Side-chain replacements in a minibinder against intracellular septation protein A

The site on intracellular septation protein A posed a mixed chemical problem: a binder had to accommodate the backbone of a beta strand whose side chains alternated between hydrophobic and polar, together with a neighboring helix and loop. All structures and binding effects described here were predicted by computation, not measured.

Target sequence: MSTNMVVYINDSRRIEFDRGSSLPGQVRHRLEALDLELARGVELPQGRIDTPTTEQKAHFAIEQLLNQLTREAGDSAVASLWCAYVATRLPALAAIRVAETAEGFEVDLQFD

Starting sequence of the 69-residue binder: MPRRGRYVLRIRQGDGEYALIFEADPDRREMTLTIYPPDMPFARALAEYFEELMRRLSDEYRVRVIREN

Each step was applied to the parent sequence, meaning the best design up to that point, and was judged against it.

The first step changed binder Tyr49 to Glu in the first helix. The starting design had no reliable bound structure, so the tyrosine's contacts were unknown. With this replacement applied, predicted binding was enhanced, and Glu49 was carried forward. It formed hydrogen bonds with target Gln46, Gln56 and His59, suggesting that a slimmer, flexible side chain fitted among them better than an aromatic ring.

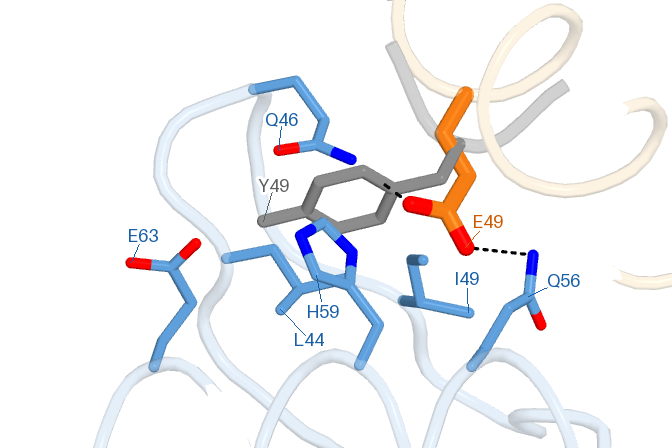
Binder Tyr49 (gray) to Glu (orange), with target residues including Gln46, Gln56 and His59 in blue. Only one of the repeated predictions is pictured each time, with dashes for its possible hydrogen bonds; the text follows the consensus of the predictions, so the two can differ.

The second step changed Arg12 to Asp in the binder's first strand. The arginine had formed a salt bridge with target Asp108, lain near Arg97 and paired its backbone with Leu109 and Phe111. The replacement was predicted to leave the binder holding the target far less tightly and was discarded. No dependable complex emerged, perhaps because Asp108 repelled the new carboxylate.

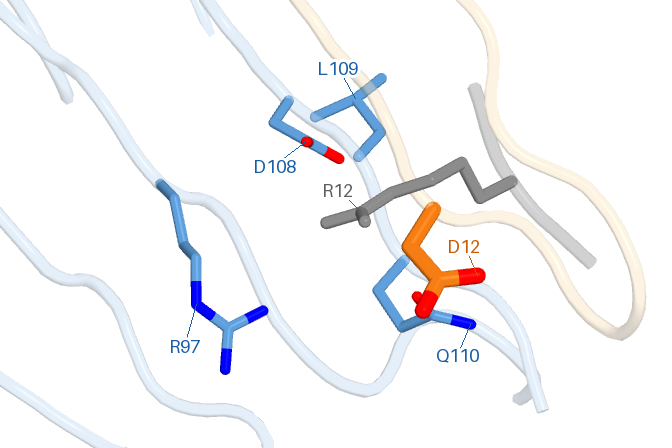
Arg12 to Asp, overlaid on the parent pose, with target Arg97, Asp108, Leu109 and Gln110.

The third step combined Val8 to Ile, Gln13 to Asn and Leu46 to Met. Binder Val8 had paired with the backbone of target Phe105 and Val107 and touched Glu106, binder Gln13 had contacted target Phe111 and Asp112, and binder Leu46 had rested against target His59. Introduced together, these replacements compromised the computed affinity and were not kept. The variant could not be placed reliably, and no single cause could be assigned.

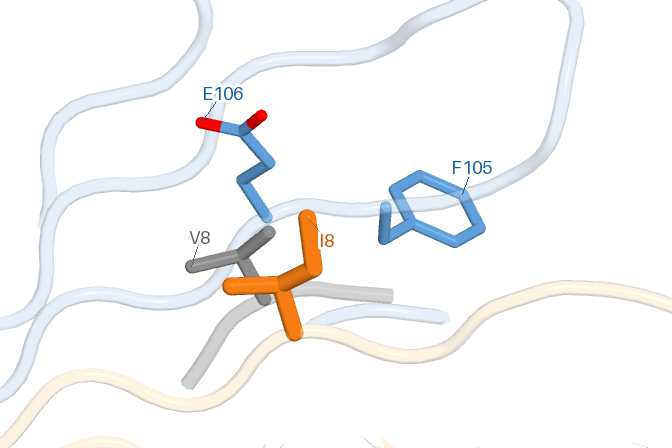
Val8 to Ile, with target Phe105 and Glu106.

The fourth step changed Pro38 to Ser, at a binder loop position with no persistent target contact. In terms of predicted binding, this was an improvement over the parent sequence, and Ser38 was retained. The serine made no lasting contact either, so the interface did not explain the gain.

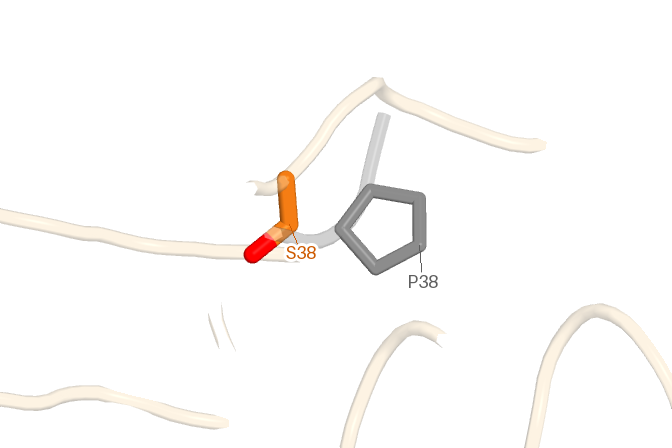
Pro38 to Ser, with no target residue near enough to be drawn.

The fifth step tested Val8 to Ile alone, again at the position paired with target Phe105 and Val107 and touching Glu106. Our model estimated that binding was essentially unchanged, and valine stayed. Isoleucine preserved all these contacts, as suited another beta-branched residue. The loss in the third step therefore probably involved binder position 13, position 46 or both.

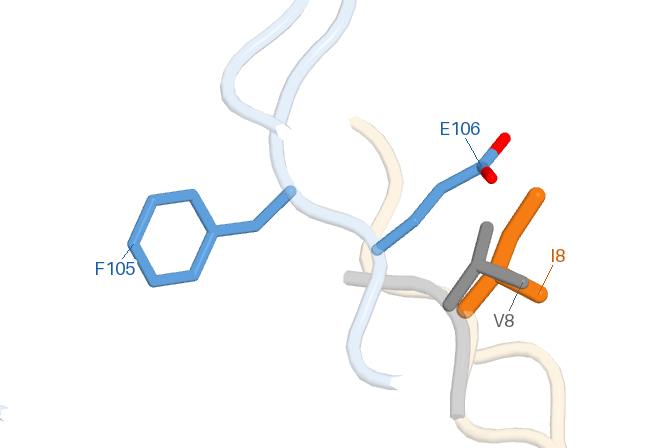
Val8 to Ile, beside target Phe105 and Glu106.

The sixth step evaluated Tyr7 to Val, removing a ring that had lain against target Phe105 and Val107. This binder was expected to bind about as strongly as the parent sequence and was not adopted. Valine only grazed Phe105, while binder Glu52 gained contact with target Gln46. The full ring appeared dispensable, at least when a nonpolar group took its place.

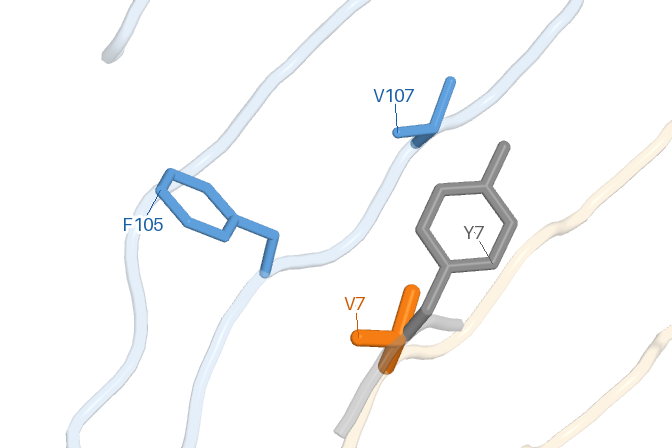
Tyr7 to Val, with target Phe105 and Val107.

The seventh step combined Met1 to Phe, Asp39 to Lys and Glu68 to Arg, all at binder loop positions without stable target contacts. With these applied, modelled binding was roughly maintained, and the parent sequence stood. Phe1 reached target Pro45, whereas both charge reversals remained out of steady contact, which may explain why they were tolerated.

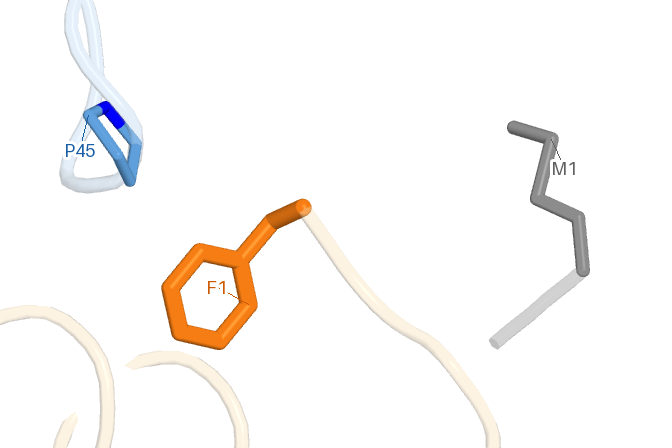
Met1 to Phe beside target Pro45, with the parent binder overlaid on the new pose.

The eighth step changed Glu49 to Ala, removing a side chain that was hydrogen-bonded to target Gln46 and His59. By prediction, this left the binder attached less tightly, and it was set aside. Alanine merely brushed target Gln56, and its methyl group was probably too short to engage the surrounding residues.

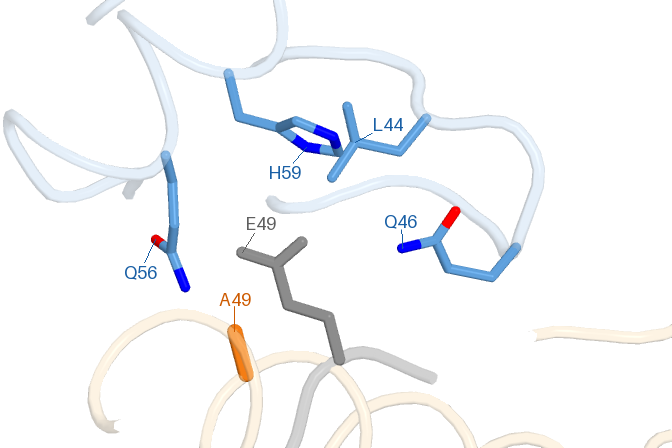
Glu49 to Ala, with target Leu44, Gln46, Gln56 and His59.

The ninth step changed Glu49 to Leu, again removing the hydrogen bonds to target Gln46 and His59. Introduced into the binder, leucine improved the predicted affinity and entered the parent sequence. It nestled against target Leu44, Ile49 and Gln56, while binder Phe50, Leu53 and Arg56 gained contacts with target His59, Gly47 and Arg48, respectively. A medium-sized aliphatic group apparently suited this partly hydrophobic recess better than glutamate, with alanine too small and tyrosine perhaps too bulky.

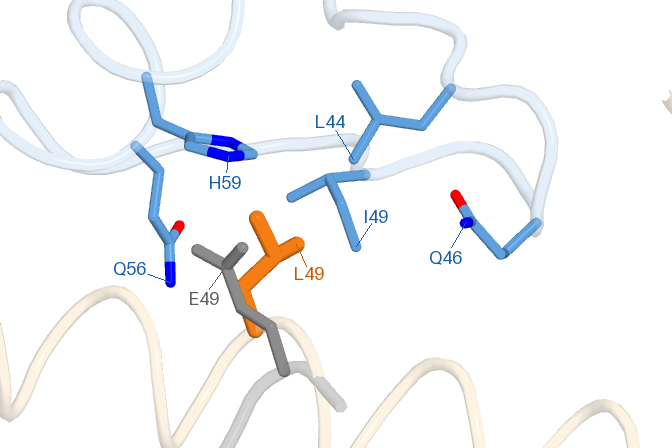
Glu49 to Leu, with target Leu44, Gln46, Ile49, Gln56 and His59.

The tenth step changed Tyr18 to Leu in the binder's second strand, where the tyrosine had made no sustained target contact. In terms of computed binding, this was neither a clear gain nor a clear loss, and tyrosine remained. Leucine also stayed off the interface, a likely reason for its neutrality, although binder Ala45 lost contact with target Glu55.

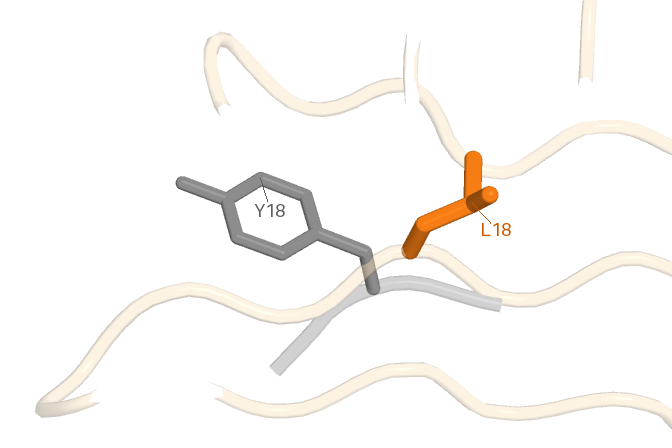
Tyr18 to Leu, with no target residue close enough to be shown.

The eleventh step combined Leu9 to Phe, Arg12 to Gln and Arg56 to Trp. Binder Leu9 had touched target Val107 and Leu109, Arg12 had held its backbone pairing and its salt bridge to target Asp108, and Arg56 had hydrogen-bonded to the backbone of target Arg48. Our model estimated that the set greatly diminished binding, and it was dropped. No trustworthy bound structure resulted. Crowding by the new rings may have contributed, but the individual effects were not separable.

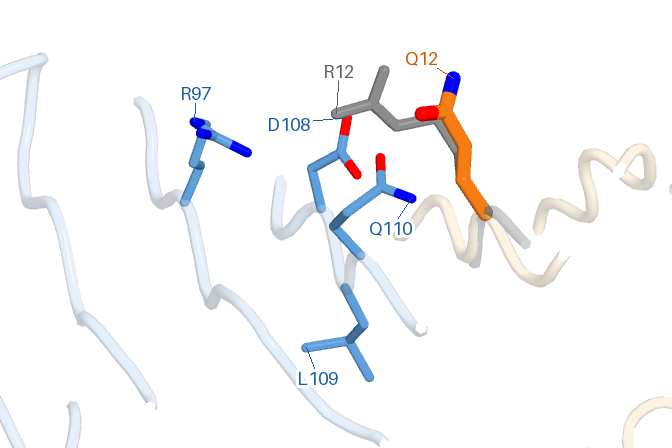
Arg12 to Gln, overlaid on the parent pose, with target Arg97, Asp108, Leu109 and Gln110.

The twelfth step evaluated Arg10 to Tyr, Ala45 to Tyr and Leu46 to Gln. Binder Arg10 had paired with target Val107 and Leu109 and touched Asp108, binder Ala45 had contacted target Glu55 and Gln56, and binder Leu46 had met target His59. This variant was expected to bind far more weakly than the parent sequence and was rejected. Its position on the target was uncertain. One possibility was that tyrosine could not fit where alanine had closely approached the target helix.

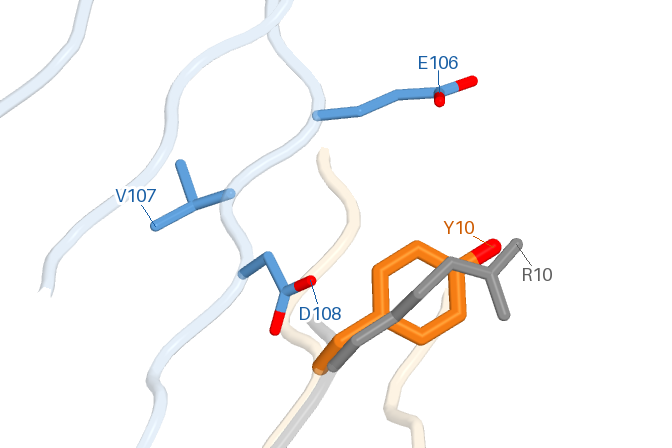
Arg10 to Tyr, with target Glu106, Val107 and Asp108.

The thirteenth step changed Gln13 to Lys. The glutamine had leaned on target Phe111 and hydrogen-bonded to the backbone of Asp112. With lysine in place, predicted binding was sharply reduced, so glutamine was kept. No reliable complex was available to explain the loss, though a positive charge may have been poorly accommodated at this end of the strand.

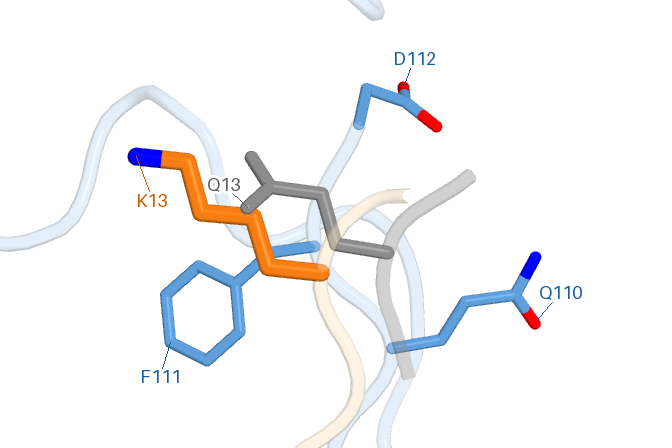
Gln13 to Lys, with target Gln110, Phe111 and Asp112.

The fourteenth step changed Ile11 to Val, shortening a side chain that had contacted target Leu109 and Phe111. In the model, this left the binder holding less tightly, and isoleucine was retained. Valine reached only Phe111, suggesting that the extra carbon of isoleucine helped span both hydrophobic residues.

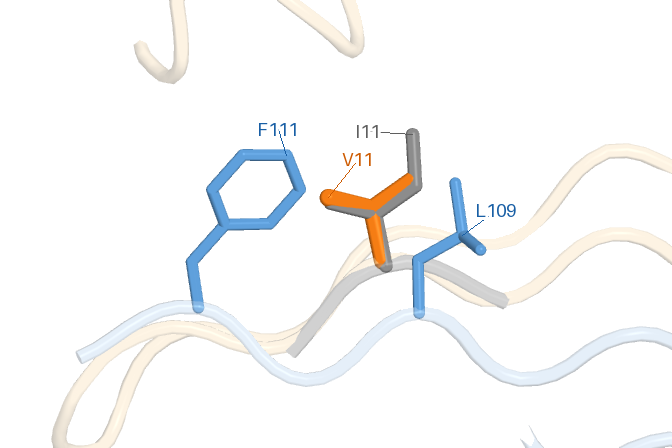
Ile11 to Val, with target Leu109 and Phe111.

The fifteenth step changed Tyr7 to His, at a position then resting on target Val107. Introduced into the binder, histidine severely compromised the computed affinity and was not kept. The binding arrangement could not be established. Since valine had earlier been tolerated here, the polarity of imidazole beside hydrophobic target residues was a likelier cause than its smaller size.

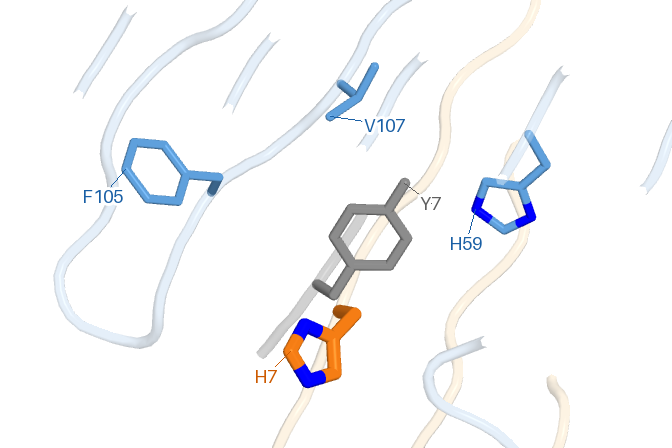
Tyr7 to His, with target His59, Phe105 and Val107.

The sixteenth step combined Arg12 to Val, Leu46 to Asn and Leu53 to Tyr. Binder Arg12 had supplied backbone pairing and the salt bridge to target Asp108, Leu46 had touched target His59, and Leu53 had lain against target Gln46 and Gly47. In terms of predicted binding, the set was a large improvement over the parent sequence, and all three replacements were carried forward.

Val12 kept the backbone bonds to target Leu109 and Phe111 and touched Gln110, Asn46 hydrogen-bonded to target His59, and Tyr53 covered target Pro45 and Gln46. Binder Arg10 took over the salt bridge to Asp108, and binder Arg3 reached target Thr70 and Phe105. Meanwhile, binder Gln13 lost its contacts and binder Arg6 stopped packing against target Glu103. Valine's preference for strands, the new hydrogen bond and the broader ring may each have helped, but none was tested alone.

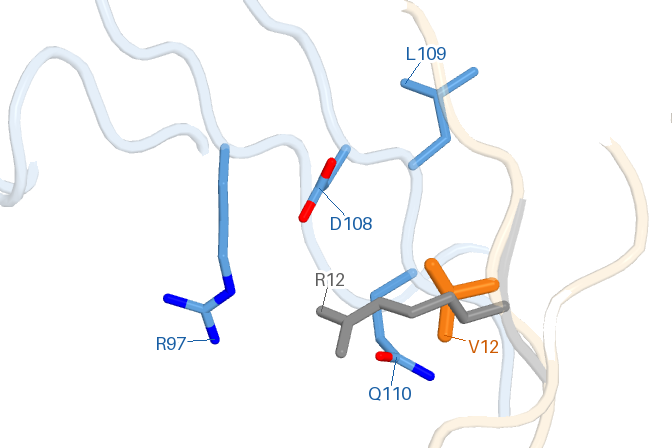
Arg12 to Val, with target Arg97, Asp108, Leu109 and Gln110.

The seventeenth step combined Leu9 to Phe, Phe42 to Arg and Arg56 to Tyr. Binder Leu9 had touched target Leu109, Phe42 had sat among target Glu55, Ala58, His59, Ile62, Leu90, Leu109 and Phe111, and binder Arg56 had engaged target Gln46. Our model estimated that binding was greatly diminished, and the parent sequence stood.

Phe9 contacted target His59 and Leu109, while Tyr56 found no steady partner. Arg42 formed a salt bridge with target Glu55 but otherwise touched only Leu90 and Phe111. Binder Val12 gained contact with target Asp108, whereas binder Arg3, Gly14 and Pro41 lost interactions. Placing a charge in a largely hydrophobic pocket was a plausible cause, although it was not isolated.

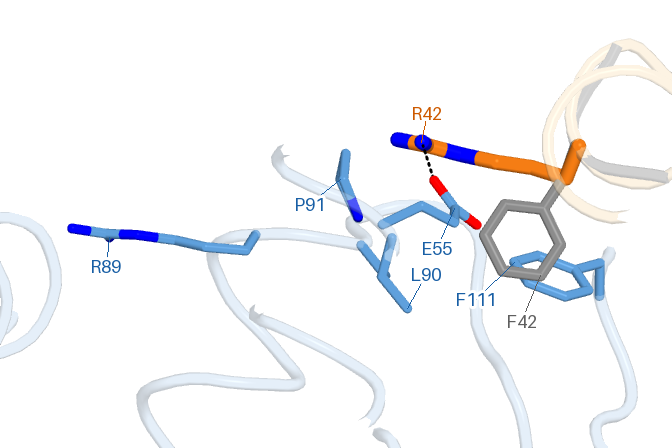
Phe42 to Arg near target Glu55, Leu90 and Phe111, with the parent binder overlaid on the new pose.

The best design overall came from the sixteenth step and was predicted to bind far better than the start, with a confidently modelled interface. It carried Arg12 to Val, Pro38 to Ser, Leu46 to Asn, Tyr49 to Leu and Leu53 to Tyr.

Final binder sequence: MPRRGRYVLRIVQGDGEYALIFEADPDRREMTLTIYPSDMPFARANAELFEEYMRRLSDEYRVRVIREN

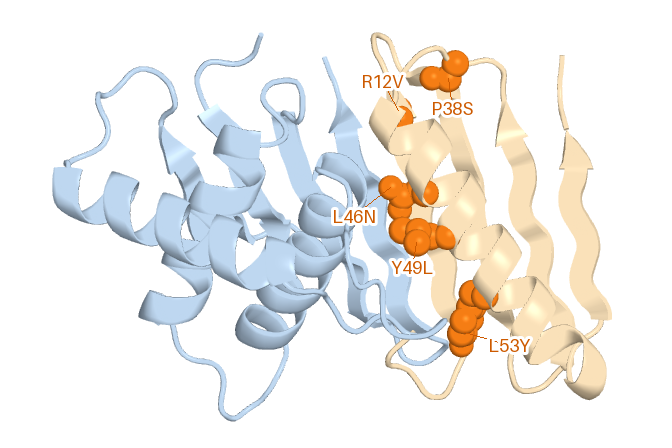
The whole final complex, with the target pale blue, the binder pale orange and the side chains that differ from the start as orange spheres.

Taken together, the predictions favored a binder whose backbone at positions 6, 8, 10, 12 and 14 paired with the target from Glu103 to Asp112. Along that strand, they favored tyrosine or valine at position 7 and isoleucine over valine at 11, which together with Leu9 faced the target's hydrophobic side chains. Binder Arg6 and Arg10 complemented the acidic face formed by target Glu106 and Asp108, so position 12 needed no positive charge. On the binder helix, the preferred arrangement placed Phe42 in the hydrophobic pocket, a small residue at 45 and leucine at 49, with Asn46 and Tyr53 supported only in combination with Val12. The predictions disfavored aspartate at 12, histidine at 7, lysine at 13 and alanine or tyrosine at 49, and, less certainly, a charge at 42 or added bulk at 9 and 45.